# Mutating a minibinder against a Streptomyces carrier domain-containing protein

The target is a carrier domain-containing protein from Streptomyces.

Target sequence, possibly one domain of the protein: MTKDEAVAAVRDYLQNVVLGSAEEEIAPDAPLLEWGILTSLTTVQLIGHIQTEYGIAIPHDRVVGSNFATIDNIANLLAELSGTPAQV

Starting binder sequence: SIAIVPEALGIIKLLLSILNHLEKNGEDRPFYNFLRNNLKSSLKAIARSKFSKKSDQKRFLSDLLDAVKGDDDISKDDIEFVKSTIDKLKAE

Computed backbone of the complex, before any changes:
Amino acid sequence: MTKDEAVAAVRDYLQNVVLGSAEEEIAPDAPLLEWGILTSLTTVQLIGHIQTEYGIAIPHDRVVGSNFATIDNIANLLAELSGTPAQV
Amino acid sequence: SIAIVPEALGIIKLLLSILNHLEKNGEDRPFYNFLRNNLKSSLKAIARSKFSKKSDQKRFLSDLLDAVKGDDDISKDDIEFVKSTIDKLKAE
Repeated sequence: MTKDEAVAAVRDYLQNVVLGSAEEEIAPDAPLLEWGILTSLTTVQLIGHIQTEYGIAIPHDRVVGSNFATIDNIANLLAELSGTPAQV
Repeated sequence: SIAIVPEALGIIKLLLSILNHLEKNGEDRPFYNFLRNNLKSSLKAIARSKFSKKSDQKRFLSDLLDAVKGDDDISKDDIEFVKSTIDKLKAE
């Protein structure tokens, strides 16, 4: 999964699940935790969605506030986790 | 309403797994506290988004607690945490 694909995937999920529509795009640097877009359950819902739809398991030691602060941060994490060892 | 309870149970089980991991490692205490302390408001928001009547919201919370208590993979300490949270919501 590329960075750009991850940005689109995360943004689309948050807009459809949290906002219930795609009328306004969430900016990639929007502070998700401070604005209440990510809460206890929506953070967990996002993690579960990523595993189910893209087969990317986020290790529990990567579930930290800095990784979930913005769409950009989440997307960076997903691009890193979806990278294969063969890309050395 | 019944379709919501199995989904909510799955989400709670994943949350509990993450909380237990963060508690063990102890390194991101603010995020652990955020996830733990926001469960009540998150459940309240879900119940209100799906059910307009308070009686239906309380029924959903009761059914969810029953599902948590009936799940073989959830520890007694985790059941007590969820129960305490749901009891506080139902008392509002």

All structures and binding changes described here are computed predictions, not laboratory measurements.

## Ser42 to Ala

Ser42, on the binder's second helix, hydrogen bonds to target Thr39 and rests against target Leu41. With Ala here, predicted affinity falls, and the starting design remains the current lead. The mutant has no reliable modelled pose, but losing the hydroxyl, a compact partner for Thr39, is a plausible cause.

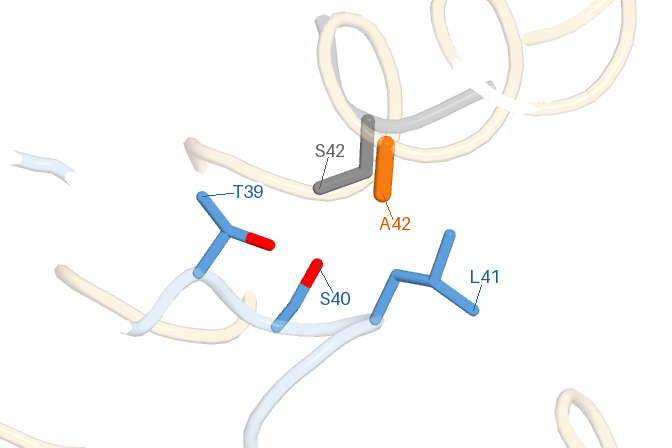
Ser42 to Ala beside target Thr39, Ser40 and Leu41, with the old side chain gray, the new one orange and target residues blue. These views use one predicted model apiece and draw its polar contacts as dashes; the discussion ignores those that don't recur across predictions.

## Asp28 to Ile

Asp28, in a binder loop, hydrogen bonds to the backbone of target Gly65. The Ile mutant is predicted to bind far more weakly and is dropped. Its placement is uncertain, but a hydrocarbon side chain cannot accept a hydrogen bond, so the loop probably loses an anchor.

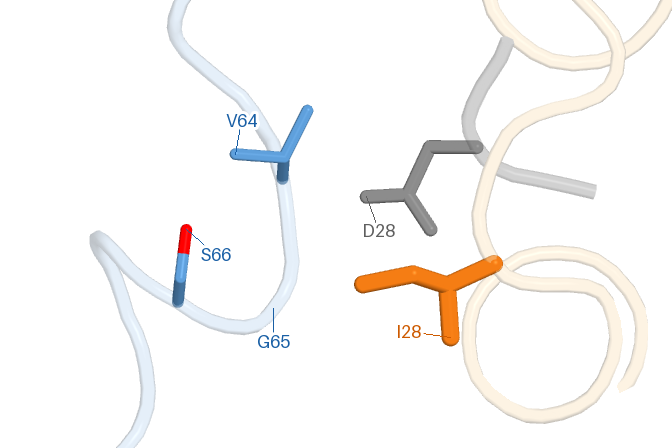
Asp28 to Ile near target Val64, Gly65 and Ser66.

## Glu7 to Lys, Leu14 to Phe, Leu15 to Phe and Ile18 to Val

On the binder's first helix, Glu7 has no steady target contact, Leu14 meets target Val44 and Ile47, Leu15 meets Val44, and Ile18 meets Val63. Together the mutations are predicted to be very harmful, and the current lead stays. No dependable pose emerges. Two new rings may crowd Val44, though no single mutation can be blamed.

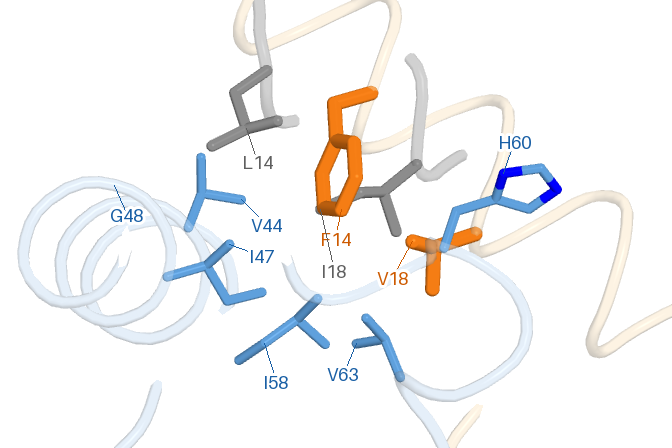
Leu14 to Phe and Ile18 to Val with target Val44, Ile47, His60 and Val63.

## Phe34 to Tyr

Phe34, on the second helix, lies against target Leu33, Leu38 and Thr39. Predicted affinity rises with Tyr, and this mutant becomes the current lead.

The ring keeps those neighbors and adds hydrogen bonds to the backbones of Leu33 and Leu38. The hydroxyl likely helps by reaching polar main-chain groups at no cost in packing. Elsewhere, binder Leu15 gains contact with target Ser40, while binder Asn38 loses its backbone hydrogen bond to that residue.

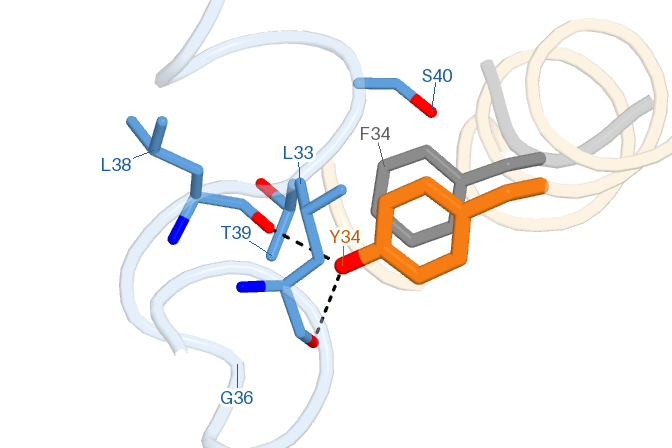
Phe34 to Tyr among target Leu33, Gly36, Leu38 and Thr39.

## Leu22 to Ile, Asp28 to Ala, Phe31 to Tyr and Leu39 to Val

Binder Leu22, on the first helix, grazes target Val63, and Asp28 bonds to target Gly65. On the second helix, Phe31 contacts target Leu33, Val63, Val64 and Gly65, while Leu39 touches target Leu41 and bonds through its backbone to Ser40. Predicted affinity falls steeply, so none is kept. The complex cannot be placed with confidence. Losing the Asp28 bond or pushing a hydroxyl into a nonpolar patch could each contribute.

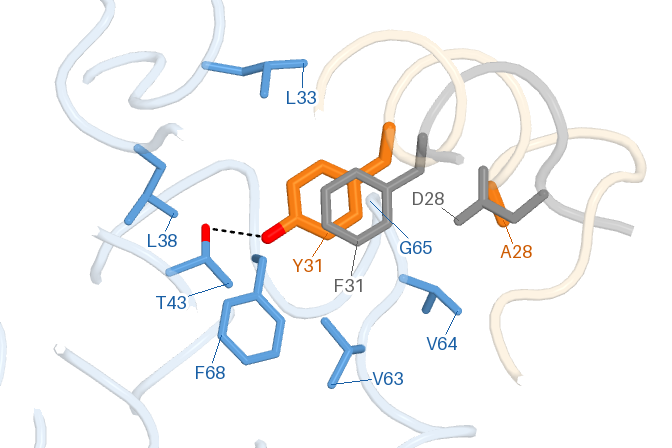
Phe31 to Tyr and Asp28 to Ala near target Leu33, Val63, Val64 and Gly65.

## Asn38 to His

In the current lead, Asn38 on the second helix sits against target Thr39 and Ser40. The His mutant is inferior by the score and is set aside. His38 restores the backbone hydrogen bond to Ser40 but lacks the earlier packing. Perhaps the ring fits less well, outweighing the recovered bond.

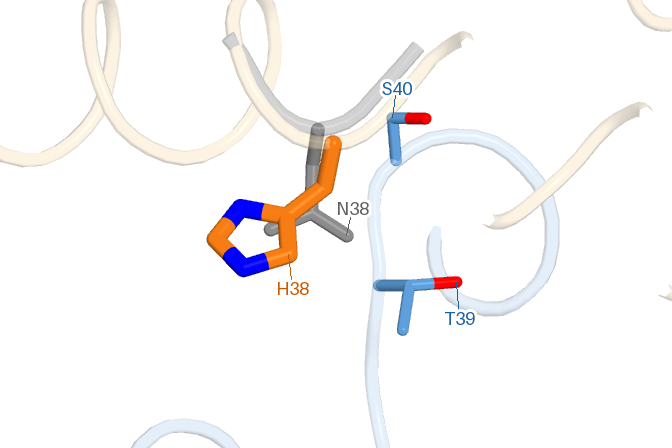
Asn38 to His beside target Thr39 and Ser40.

## Phe31 to Asn

Binder Phe31 spans target Leu33 and the stretch from Val63 to Gly65. Substituting Asn is predicted to be very harmful, so Phe stays. No trustworthy pose is found, but a small polar amide is probably a poor replacement for a broad ring covering nonpolar surface.

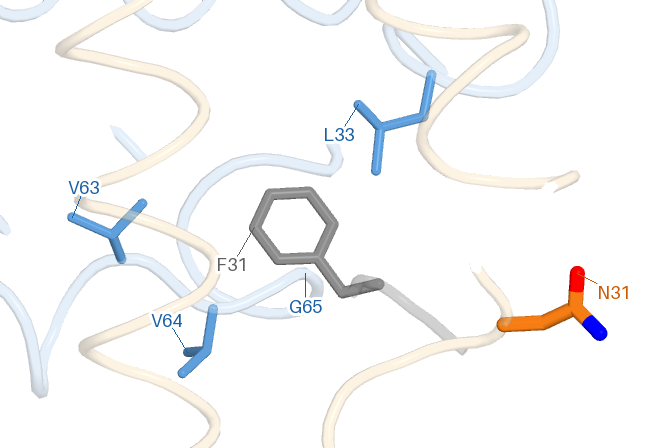
Phe31 to Asn, overlaid on the earlier pose, with target Leu33, Val63, Val64 and Gly65.

## Ile11 to Ser, Leu14 to Glu, Ile18 to Asn and Leu35 to Ala

On the first helix, Ile11 contacts target Leu41, Val44 and Gln45, Leu14 contacts Val44, and Ile18 contacts His60 and Val63. On the second, the Leu35 backbone bonds to target Ser40. This mutant is predicted to bind much more weakly and is discarded. Its pose is unresolved. Stripping so much hydrophobic surface at once is the likely cause, though the individual effects cannot be separated.

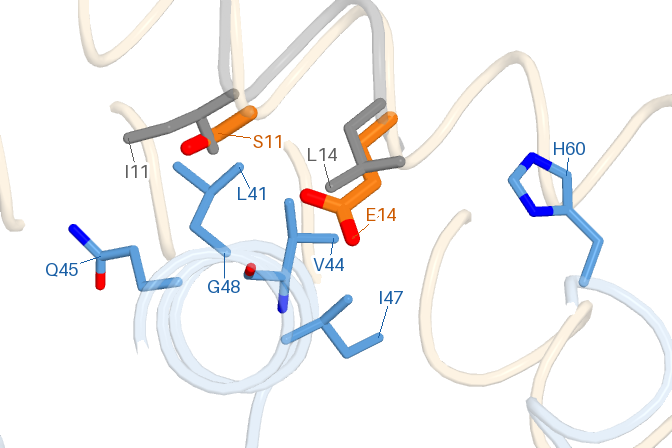
Ile11 to Ser and Leu14 to Glu, overlaid on the earlier pose, with target Leu41, Val44, Gln45 and Ile47.

## Ile11 to Tyr, His21 to Tyr, Phe31 to Val and Ser42 to Gln

His21, on the first helix, lies against target His60 and Asp61 and bonds to the Asp61 backbone. Binder Ile11 faces the target helix around Val44, Phe31 covers the patch around target Val63, and Ser42 bonds to target Thr39. Predicted affinity drops sharply, leaving the current lead in place. Without a credible pose, contacts cannot tell us whether the lost ring at 31 or added bulk elsewhere matters most.

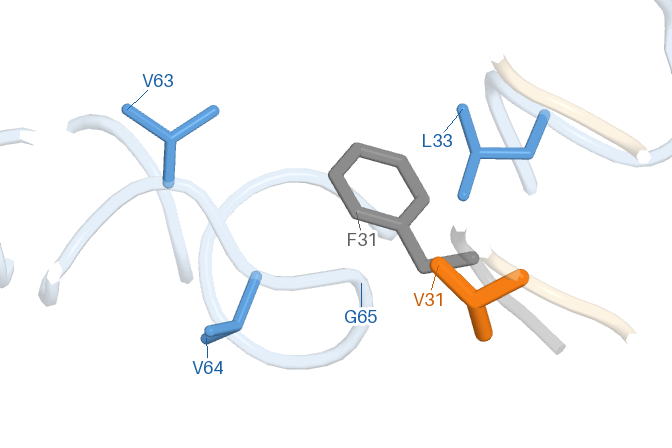
Phe31 to Val, overlaid on the earlier pose, with target Leu33, Val63, Val64 and Gly65.

## Ile46 to Phe

Ile46, on the second helix, touches only target Leu41. The Phe mutant is predicted to bind far more tightly and becomes the current lead, carrying Tyr34 with it.

Phe46 keeps Leu41 and also reaches target Gln45. Binder Leu39 and Ser42 now pack against target Ser40, and binder Asn38 regains its backbone bond to it. The larger ring may both cover more surface and seat the whole helix better.

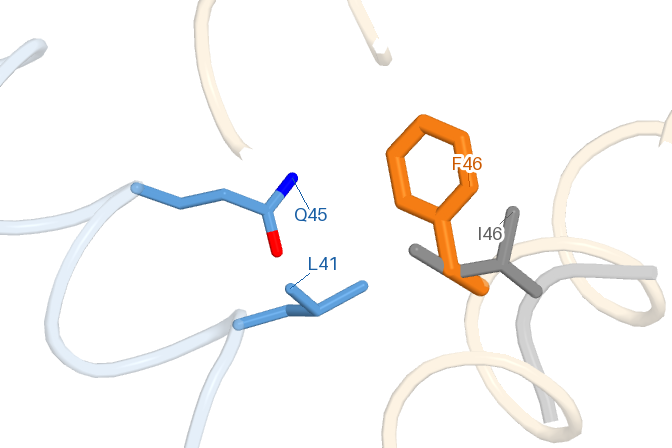
Ile46 to Phe with target Leu41 and Gln45.

## Leu14 to Ser

Leu14, on the first helix, leans on target Val44. The change to Ser is predicted to be harmless, but offers no clear gain and is not kept. Ser14 only brushes Val44, suggesting that this contact contributes little in the current lead.

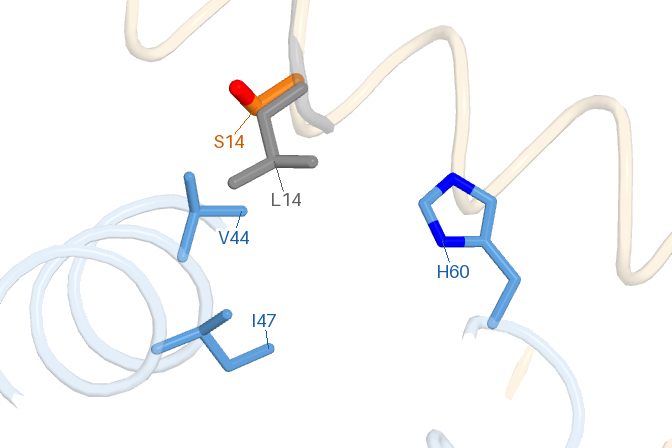
Leu14 to Ser near target Val44, Ile47 and His60.

## His21 to Arg, Phe31 to Leu, Tyr34 to Phe and Phe46 to Leu

Binder His21 touches target His60 and Asp61, and Phe31 covers the target's Val63 patch. Tyr34 bonds to the backbones of target Leu33 and Leu38, and Phe46 meets target Leu41 and Gln45. The mutant is far inferior by the score and goes no further. No pose is well supported. It removes the Tyr34 hydroxyl and the Phe46 ring, each favorable earlier, which may account for part of the loss.

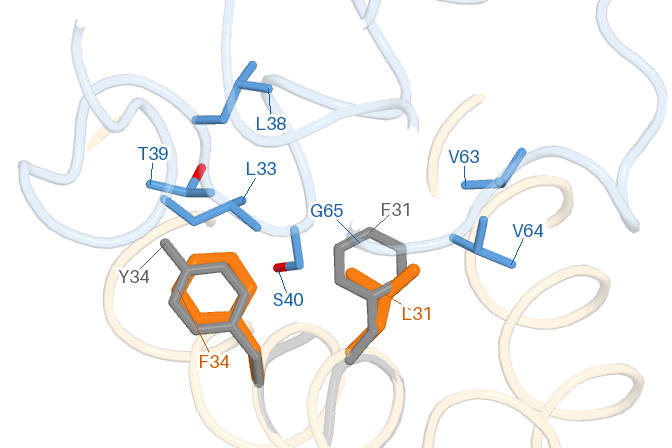
Tyr34 to Phe and Phe31 to Leu with target Leu33, Leu38, Thr39 and Val63.

## Ile18 to Val

Ile18, on the first helix, contacts target His60 and Val63. With Val, predicted affinity is essentially unchanged, and the current lead stands. Val18 keeps both partners, although binder Ile11 loses touch with target Val44. The extra carbon of Ile seems dispensable.

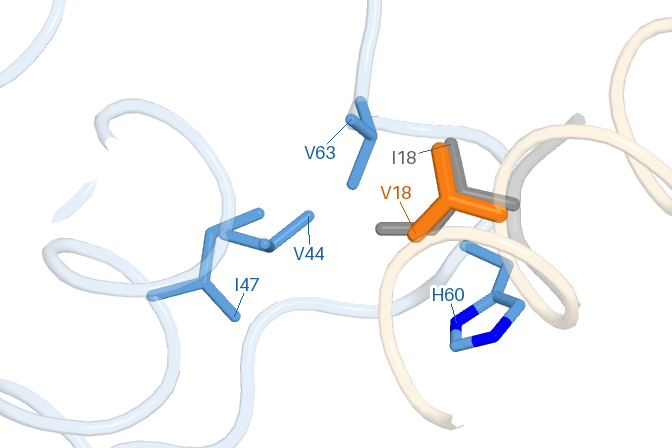
Ile18 to Val among target Val44, Ile47, His60 and Val63.

## Ile11 to Ala, Ile18 to Leu, Leu35 to Ile and Leu39 to Val

Binder Ile11 meets target Leu41, Val44 and Gln45, and Ile18 meets target His60 and Val63. Binder Leu35 and Leu39 bond through their backbones to target Ser40, with Leu39 also packing against Ser40 and Leu41. Predicted affinity holds about level, and the mutations are not adopted.

Ala11 hardly reaches its neighbors, Leu18 loses His60 and Val39 loses Leu41. However, both backbone bonds survive, Ile35 packs against Ser40, and binder Leu14 picks up target Ile47. These gains may offset the losses.

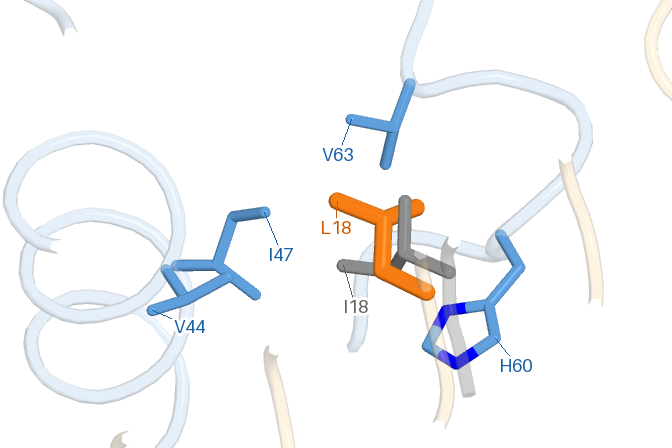
Ile18 to Leu among target Val44, Ile47, His60 and Val63.

## Ser42 to His

Binder Ser42 now hydrogen bonds to target Thr39 and the Leu41 backbone, and nestles against target Ser40 and Leu41. His is predicted to be very harmful, so Ser stays. The mutant finds no convincing pose, possibly because a ring cannot fit where the chains approach so closely.

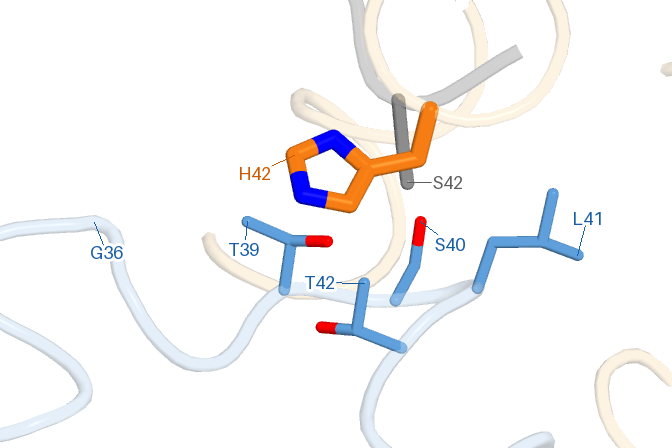
Ser42 to His beside target Thr39, Ser40, Leu41 and Thr42.

## Ile4 to Thr, Leu14 to Val, Glu27 to Ile and Leu39 to Phe

Binder Ile4, on the first helix, and Glu27, in the loop, make no steady target contact. Leu14 touches target Val44, while Leu39 packs against target Ser40 and Leu41 and bonds through its backbone to Ser40. The mutant is superior by the score, and all four mutations enter the current lead.

Thr4 and Ile27 still lack steady contacts, Val14 and Phe39 keep the same partners, and binder Leu43 loses target Leu41. These contacts do not explain the gain. Phe39 might cover Leu41 more fully, but its effect is not isolated.

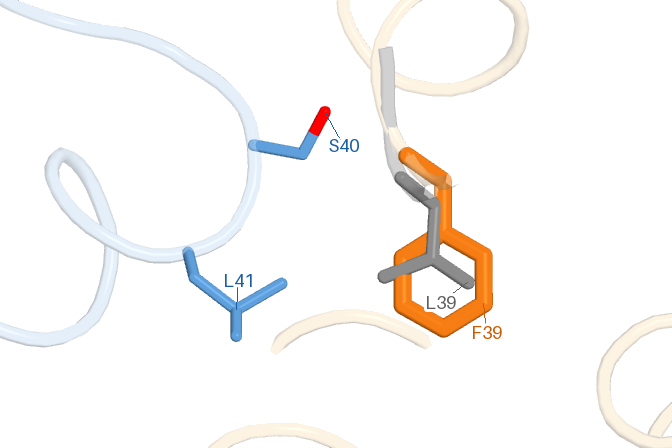
Leu39 to Phe with target Ser40 and Leu41.

## Ser42 to Asn

Binder Ser42 still bonds to target Thr39 and the Leu41 backbone while touching Ser40 and Leu41. The Asn mutant is predicted to bind far more weakly and is not carried forward.

Asn42 keeps both hydrogen bonds but no longer packs against Ser40. Binder Leu35, Asn38 and Phe39 all lose their backbone bonds to target Ser40, although Leu35 gains packing there and binder Leu43 regains Leu41. The longer side chain probably shifts the helix, preserving its own bonds at its neighbors' expense.

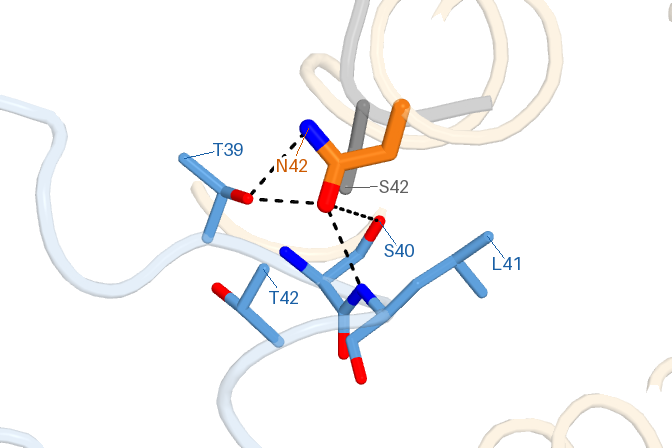
Ser42 to Asn beside target Thr39, Ser40, Leu41 and Thr42.

## The final design and what the target favors

The best design of the series carries Ile4 to Thr, Leu14 to Val, Glu27 to Ile, Phe34 to Tyr, Leu39 to Phe and Ile46 to Phe. It is predicted to bind far more tightly than the start, with a confidently modelled interface.

Final sequence: SIATVPEALGIIKVLLSILNHLEKNGIDRPFYNYLRNNFKSSLKAFARSKFSKKSDQKRFLSDLLDAVKGDDDISKDDIEFVKSTIDKLKAE

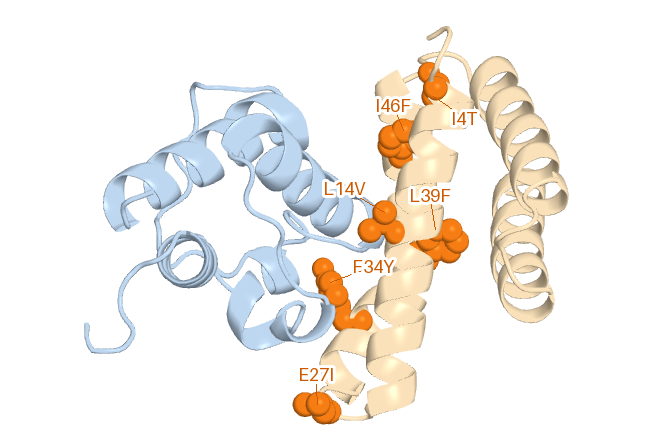
The whole final complex, with the target pale blue, the binder pale orange and side chains that differ from the start as orange spheres.

The predictions favor a second helix seated closely against target Thr39, Ser40 and Leu41, with the backbones of binder residues 35, 38 and 39 bonding to Ser40. Binder position 42 does best with Ser, which is small and can hydrogen bond, while Ala is worse and His and Asn are much worse. At binder position 38, Asn is preferred to His.

Around this center, the predictions favor aromatic binder residues: Phe31 over target Leu33 and Val63 to Gly65, Tyr34 bonding to the target backbone, and Phe46 on target Leu41. Phe39 is compatible, though its own benefit is unproven. In the binder loop, Asp28 is favored as a partner for the backbone of target Gly65.

The first helix appears more forgiving, accepting smaller side chains at 11, 14 and 18. Its Ser17 and His21 contact target His60, and His21 also Asp61, but neither is tested alone. For predicted affinity, avoid enlarging Ser42, trading the Phe31 ring for a small polar group, making position 28 hydrophobic, or stripping several nonpolar residues from the binding face at once.